Side-chain swaps in a nanobody against a HIT family protein

Target, a HIT family protein from Flavobacteriales: MTSIFSKIVKNELNCFKIHEDKNHLAFLDIRPNTKGHTLCIPKKENDYIFDLSEKEFLDLMKFARIVAVGLKKVIDCSRIAISVVGLEINHTHIHLIPINSMDDLNFNYNVSFSEEEMKNIAEKIKDSISY

Starting nanobody: QVQLQESGGGLVQPGGSLRLSCAASGFQVWMYLMGWFRQAPGKEREFVAASDLYGGRTNYADSVKGRFTISTDNAKNTVYLQMNSLNSGDTAVYYCAAGSLAIRDTSKPEEYQYWGQGTQVTVSS

A model of the two together, with the target as the first chain:
Amino acid sequence: MTSIFSKIVKNELNCFKIHEDKNHLAFLDIRPNTKGHTLCIPKKENDYIFDLSEKEFLDLMKFARIVAVGLKKVIDCSRIAISVVGLEINHTHIHLIPINSMDDLNFNYNVSFSEEEMKNIAEKIKDSISY
Amino acid sequence: QVQLQESGGGLVQPGGSLRLSCAASGFQVWMYLMGWFRQAPGKEREFVAASDLYGGRTNYADSVKGRFTISTDNAKNTVYLQMNSLNSGDTAVYYCAAGSLAIRDTSKPEEYQYWGQGTQVTVSS
Repeated sequence: MTSIFSKIVKNELNCFKIHEDKNHLAFLDIRPNTKGHTLCIPKKENDYIFDLSEKEFLDLMKFARIVAVGLKKVIDCSRIAISVVGLEINHTHIHLIPINSMDDLNFNYNVSFSEEEMKNIAEKIKDSISY
Repeated sequence: QVQLQESGGGLVQPGGSLRLSCAASGFQVWMYLMGWFRQAPGKEREFVAASDLYGGRTNYADSVKGRFTISTDNAKNTVYLQMNSLNSGDTAVYYCAAGSLAIRDTSKPEEYQYWGQGTQVTVSS
């Protein structure tokens, strides 16, 4: 069964795109913990991250690092946290979360942004990577 | 301007089916928690179903589980409620609602920001 992230990759569902290469896509989480909360995914549908081959896993982590560096340039935060959970969506995704405290890692709390705000956030982050 | 417009209501016999539609304008349904509520005469508005497309949350009231299905057509910016095995207890005005994805209790009508005008469903023998 096709995951919602595979539908995003196929342009069947919208997203606030941040970055993309041949095998990977990054976009804003629409239920963000904090401003700039970003998801990095392999385009290949795979549920559990540790079922990826070593090369696939390392390539995904390299992609996530590129995005995290750009994210830190744009978002005012102490650091970017990295997390992999995967209990809600059966498609491997790395969370990149701008944080200032441990409370920012509480997935029971979300912040809201308008569609226009999300577009602006994504554009700024995208621009920070494209140089 | 935000607008939700329901359609598809009508008269149906017990055991029958109806599909309600909720067309949204002024916002994109994939950015919102979308819900269906209903209100029978003299009763409070009650939760029927809610879904967010990307968050993977789908919730149903106990009274409709297994009979009703909420779904979304993102290309048409439309949310549906497929209602099967209808009974007289399902007679009500059905309302489409939209709220923030940050909502934690999807069953509370006061949490939803936008509402349609409703469509009447009548189940009679």

The site centred on the target's Ile30 and Arg31. The nanobody's Trp30, Tyr54 and Leu101 rested against Ile30, Met31 lay on target Phe16, and CDR3 reached target Asn110 and Ser112. Residues are numbered sequentially along each chain, without an antibody scheme. All structures and outcomes here were predicted by models, and none was measured.

The first design was Tyr54Phe/Gly55Tyr/Arg104Pro. In CDR2, Tyr54 lay against target Ile8 and Ile30 and hydrogen-bonded to Asn14's backbone, while Gly55 grazed Arg31. In CDR3, Arg104 skimmed target Asn108. Judged against the start, the swaps conferred diminished predicted binding. No reliable pose emerged, leaving the cause unclear.

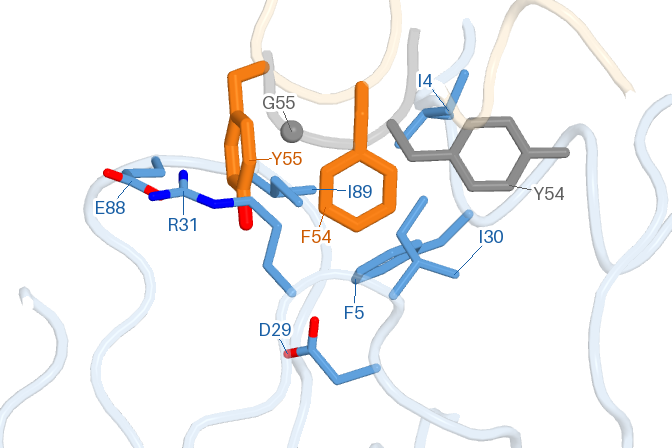
Tyr54Phe and Gly55Tyr near target Asp29, Ile30 and Arg31, with old side chains gray, new ones orange and target residues blue. The close-ups each come from a single predicted structure, whose polar contacts are dashed; only those that persist from model to model count as bonds in the text.

Gly55Leu/Ala102Lys changed the same glycine and a CDR3 alanine resting on target Asn110. The variant was predicted to be by far the better binder, and became the running best. The pose shifted: Leu55 packed against target Arg31 and Glu88, Lys102 stayed on Asn110, and Trp30 moved onto Ile4 and Ile8. Leucine may have filled space that glycine left empty, though neither swap was tried alone.

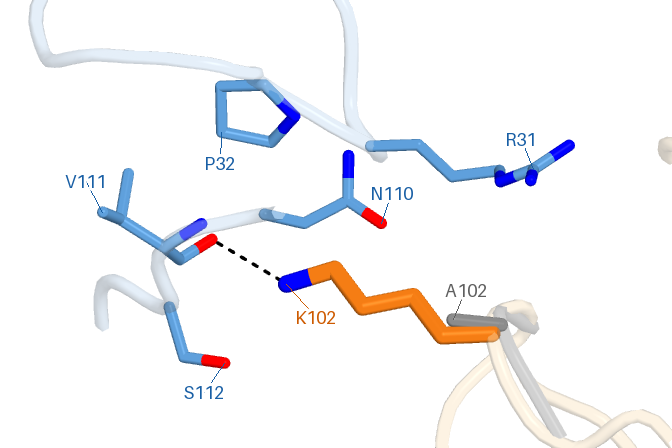
Ala102Lys near target Arg31 and Asn110, with the old binder overlaid on the new pose.

Next came Met31Ile/Ser100Thr/Leu101Asn. Met31, in CDR1, covered target Phe16 and Ile30. In CDR3, Ser100 had no lasting contact and Leu101 leaned on Ile30 and Arg31. Computed binding was much weaker. Despite new hydrogen bonds, Ile31 lost Phe16 and Asn101 gave up leucine's packing, so reduced nonpolar contact was a possible cause.

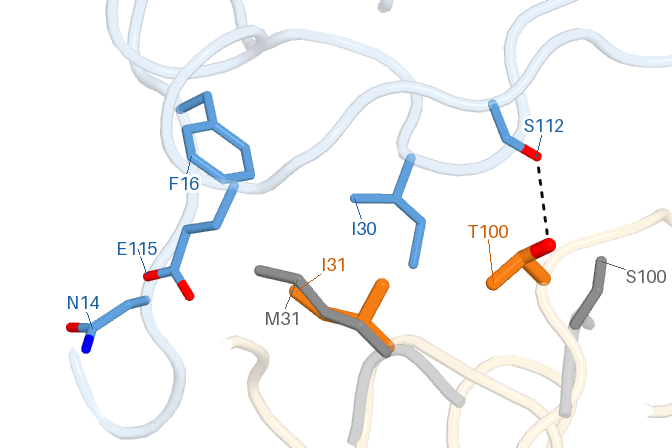
Met31Ile and Ser100Thr with target Phe16, Ile30 and Ser112.

Leu33Ile/Ser100Thr/Leu101Asn paired those CDR3 swaps with one at CDR1's Leu33, which had no consistent target contact. The result was a tighter predicted binder, and all three were kept. Asn101 hydrogen-bonded to target Ser112, Tyr54 bonded to Asp29, and Asp52 formed a salt bridge with Arg31, which Ile33 just brushed. The previous loss therefore probably reflected replacing Met31, lacking Ile33, or both.

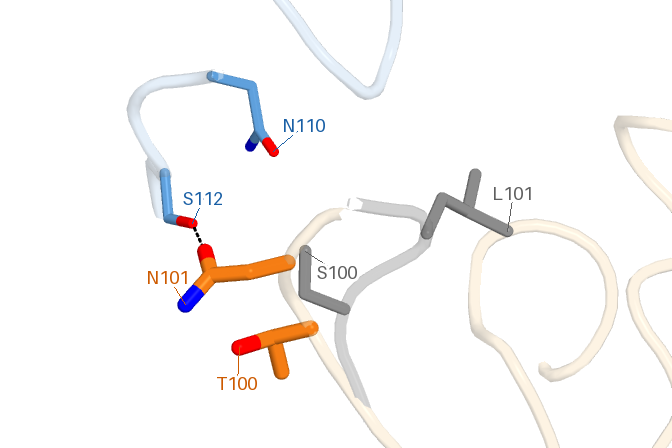
Leu101Asn and Ser100Thr by target Asn110 and Ser112, with the old binder overlaid on the new pose.

Asp52Asn/Leu55Val altered that salt-bridging aspartate and the leucine now lying on target Glu88 and Ile89. Against the running best, it conferred greatly diminished predicted binding. Neutral Asn52 hardly met Arg31, and the shorter Val55 missed Ile89. Either the lost charge or the lost reach could have been responsible.

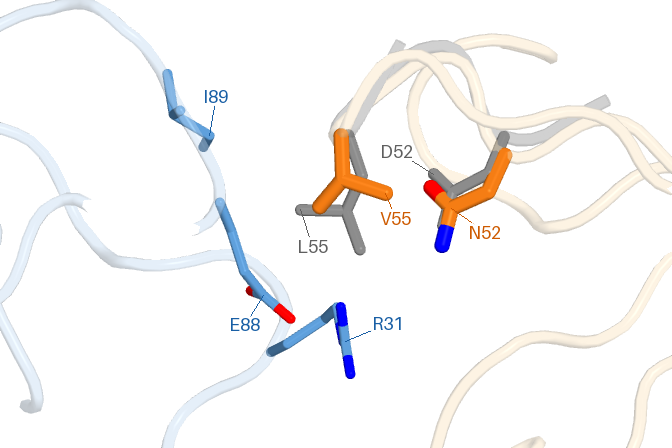
Leu55Val and Asp52Asn among target Arg31, Glu88 and Ile89.

Trp30Leu/Met31Trp/Ile33Arg reworked CDR1. Trp30 nestled among target Ile4, Ile8, Leu13 and Ile30, Met31 covered Phe16 and Ile30, and Ile33 grazed Arg31. Of the two designs, the running best was the far better predicted binder. The variant had no dependable pose, though shrinking the tryptophan, crowding position 31 and putting arginine near Arg31 were all plausible liabilities.

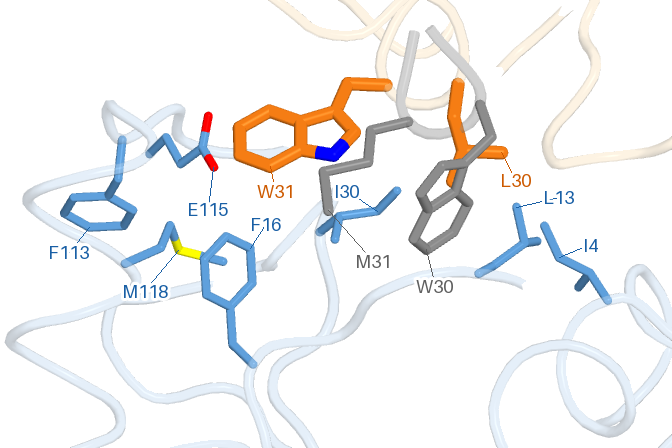
Met31Trp and Trp30Leu facing target Ile4, Leu13, Phe16 and Ile30.

In Gln28Arg/Ile33Val, the CDR1 glutamine had bonded through its backbone to target Glu115, and the isoleucine had skimmed Arg31. Much weaker binding was computed. Arg28 formed no salt bridge with Glu115, the backbone bond disappeared, and Tyr54 left target Phe5. A nearby opposite charge apparently did not guarantee pairing.

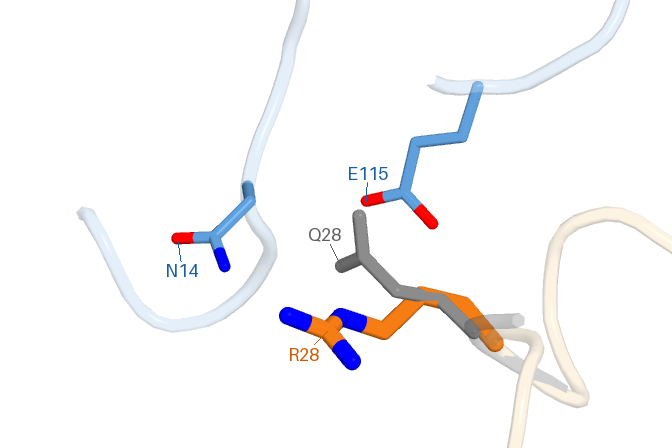
Gln28Arg beside target Asn14 and Glu115.

Phe27Trp/Leu53Phe enlarged two peripheral residues, in CDR1 and CDR2, that lightly touched target Glu115 and Ile4 respectively. This gave a looser predicted binder. Trp27 spread over target Phe16, Ser114, Glu115 and Met118, but Gln28's bond to Glu115 and Tyr54's to Asp29 vanished. The added bulk may have disturbed its neighbours.

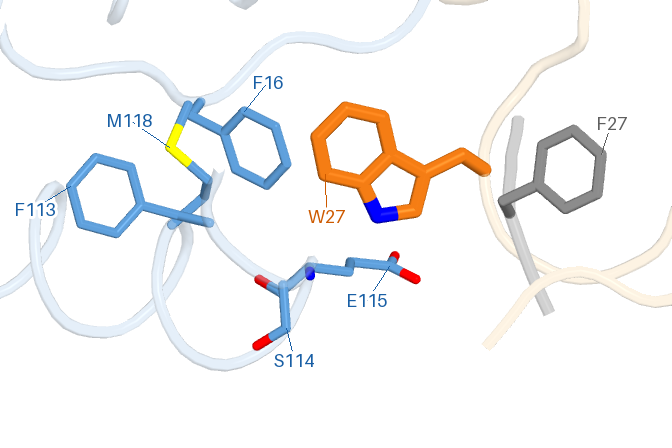
Phe27Trp with target Phe16, Ser114, Glu115 and Met118.

Trp30Phe/Asp52Tyr/Arg57Lys replaced the tryptophan on the target's nonpolar patch, the aspartate paired with Arg31, and a CDR2 arginine grazing Glu88. Predicted binding was sharply diminished. No trustworthy pose was found, but losing both the large ring and the salt bridge offered a likely explanation.

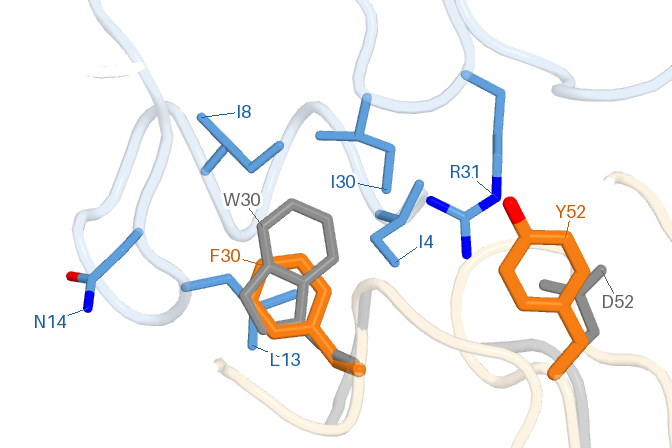
Trp30Phe and Asp52Tyr near target Ile4, Ile8, Ile30 and Arg31.

Leu53Arg/Thr100Leu changed two lightly engaged residues, Leu53 by target Ile4 and Thr100 by Asn110 and Ser112. The running best was predicted to be the better binder. Arg53 sat near target Lys7, suggesting repulsion between positive charges. Leu100 added no packing, and Trp30 slipped off Ile30.

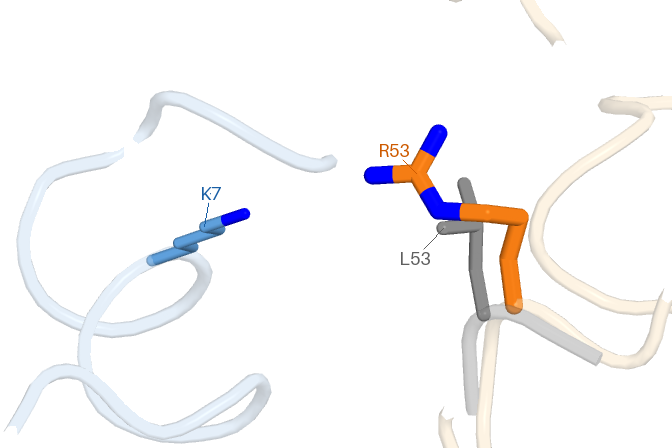
Leu53Arg next to target Lys7.

Tyr54Ile/Asn101Lys followed. Tyr54 contacted target Phe5, Ile30, Arg31 and Ile89 and bonded to Asp29, while Asn101 bonded to Ser112. Computed binding was far weaker. Ile54 retained only Ile30 and Arg31, and Lys101 lost the hydrogen bond. Isoleucine seemed too short to span the surface the ring had covered.

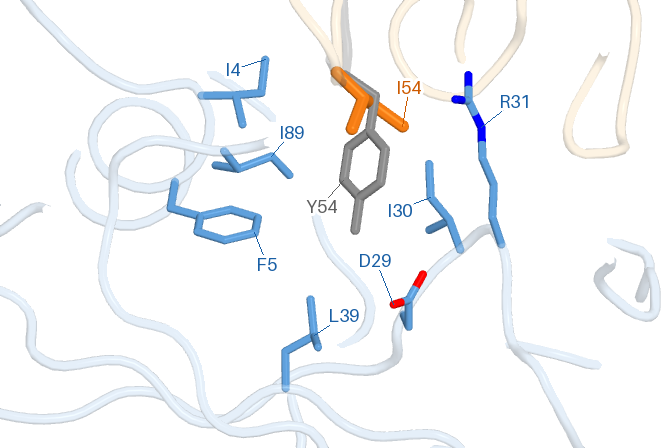
Tyr54Ile among target Phe5, Asp29, Ile30, Arg31 and Ile89.

Phe27Lys/Tyr32Ser removed two CDR1 aromatics that only brushed the target, both at Glu115 and Tyr32 also at Arg31. The variant was a much looser predicted binder and had no credible pose. Such faint contacts did not explain the loss, although the swaps might have unsettled the loop.

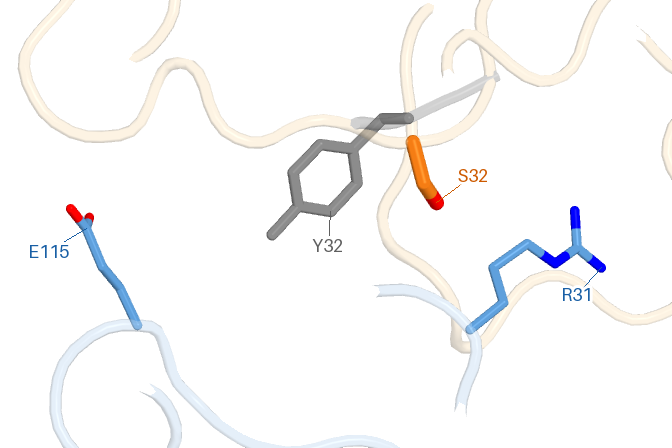
Tyr32Ser near target Arg31 and Glu115.

Leu53Glu/Gly99Ser changed the leucine skimming target Ile4 and a CDR3 glycine with no stable contact. It conferred improved predicted binding and became the running best. Glu53 came lightly against target Lys7 without a salt bridge, Ser99 stayed clear, and Tyr54 gained Ile4 while losing its Asp29 bond. Attraction to Lys7 would fit the opposite outcome with Arg53, but Ser99 may also have contributed.

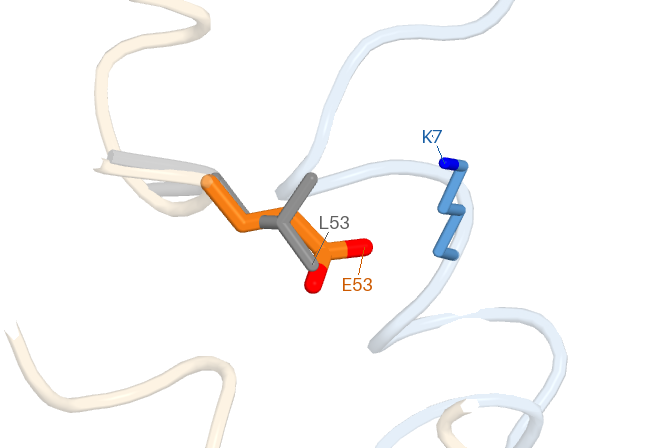
Leu53Glu next to target Lys7.

Met31Leu/Lys102Leu replaced the methionine on target Phe16 and Ile30 and a lysine that now lay along Arg31, Tyr109 and Asn110, hydrogen-bonding to Asn110 and the Phe107 backbone. Prediction favored the running best over this variant. Leu31 kept the packing but lost Met31's backbone bond to Arg31, and Leu102 nearly disengaged. Lysine's length and amino group were probably missed.

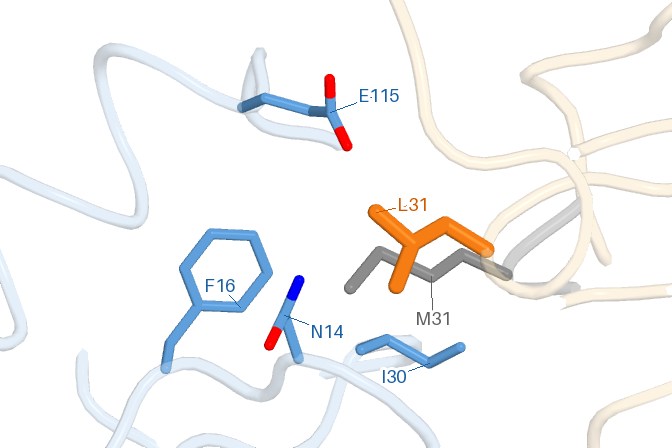
Met31Leu with target Phe16, Ile30 and Glu115.

Phe27Ile/Tyr32Val/Ile33Gln revisited CDR1, where Phe27 grazed target Glu115 and the other two grazed Arg31. Computed binding was essentially unaltered, and the swaps were not kept. Ile27 drew away, while Val32 and Gln33 remained marginal. Aromatic rings thus seemed dispensable at 27 and 32, at least with nonpolar replacements.

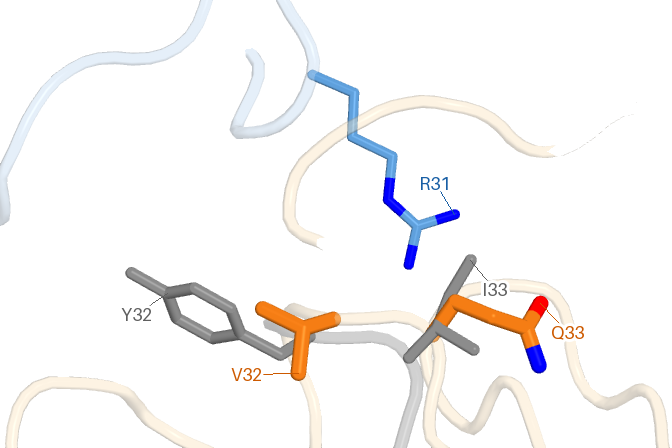
Tyr32Val and Ile33Gln beside target Arg31.

Tyr54Thr/Arg104Leu replaced the tyrosine spanning target Ile4, Phe5, Ile30, Arg31 and Ile89, and an arginine with no persistent contact. The predicted binder was looser than the running best. Thr54 made only glancing contacts and Leu104 stayed away, pointing to lost ring packing as the likely cause.

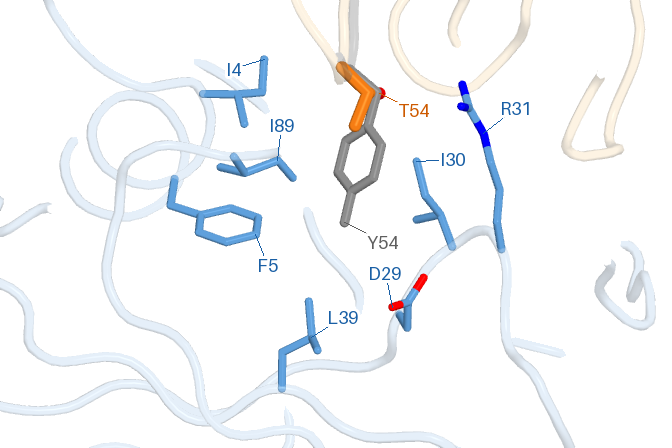
Tyr54Thr among target Ile4, Phe5, Ile30, Arg31 and Ile89.

The overall best carried Leu33Ile/Leu53Glu/Gly55Leu/Gly99Ser/Ser100Thr/Leu101Asn/Ala102Lys. It was predicted to bind far better than the start, with moderate confidence in its interface.

Final nanobody: QVQLQESGGGLVQPGGSLRLSCAASGFQVWMYIMGWFRQAPGKEREFVAASDEYLGRTNYADSVKGRFTISTDNAKNTVYLQMNSLNSGDTAVYYCAASTNKIRDTSKPEEYQYWGQGTQVTVSS

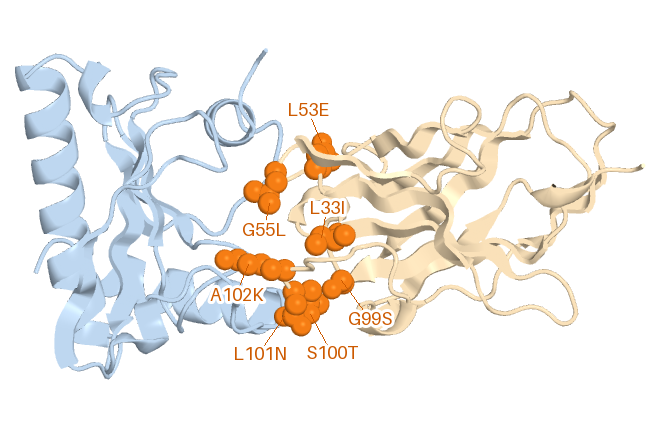
The whole final complex, with the target pale blue, the nanobody pale orange and side chains that differ from the start as orange spheres.

Because swaps always came in groups, each position's preference is an inference. The predictions favored broad nonpolar cover around target Ile30: Trp30 against Ile4, Ile8 and Leu13, flexible Met31 against Phe16, Tyr54 across Phe5 and Ile89, and Leu55 reaching Glu88 and Ile89. They favored acidic residues facing the target's positive charges, with Asp52 paired to Arg31 and, more tentatively, Glu53 near Lys7. Along the target loop from Phe107 to Ser112, they favored hydrogen bonding from Thr100, Asn101 and the long Lys102. They disfavored designs that shrank the side chains at 30, 54 or 55, replaced Met31, removed the charge at 52 or 102, put a positive charge near Lys7, or added bulk at the rim.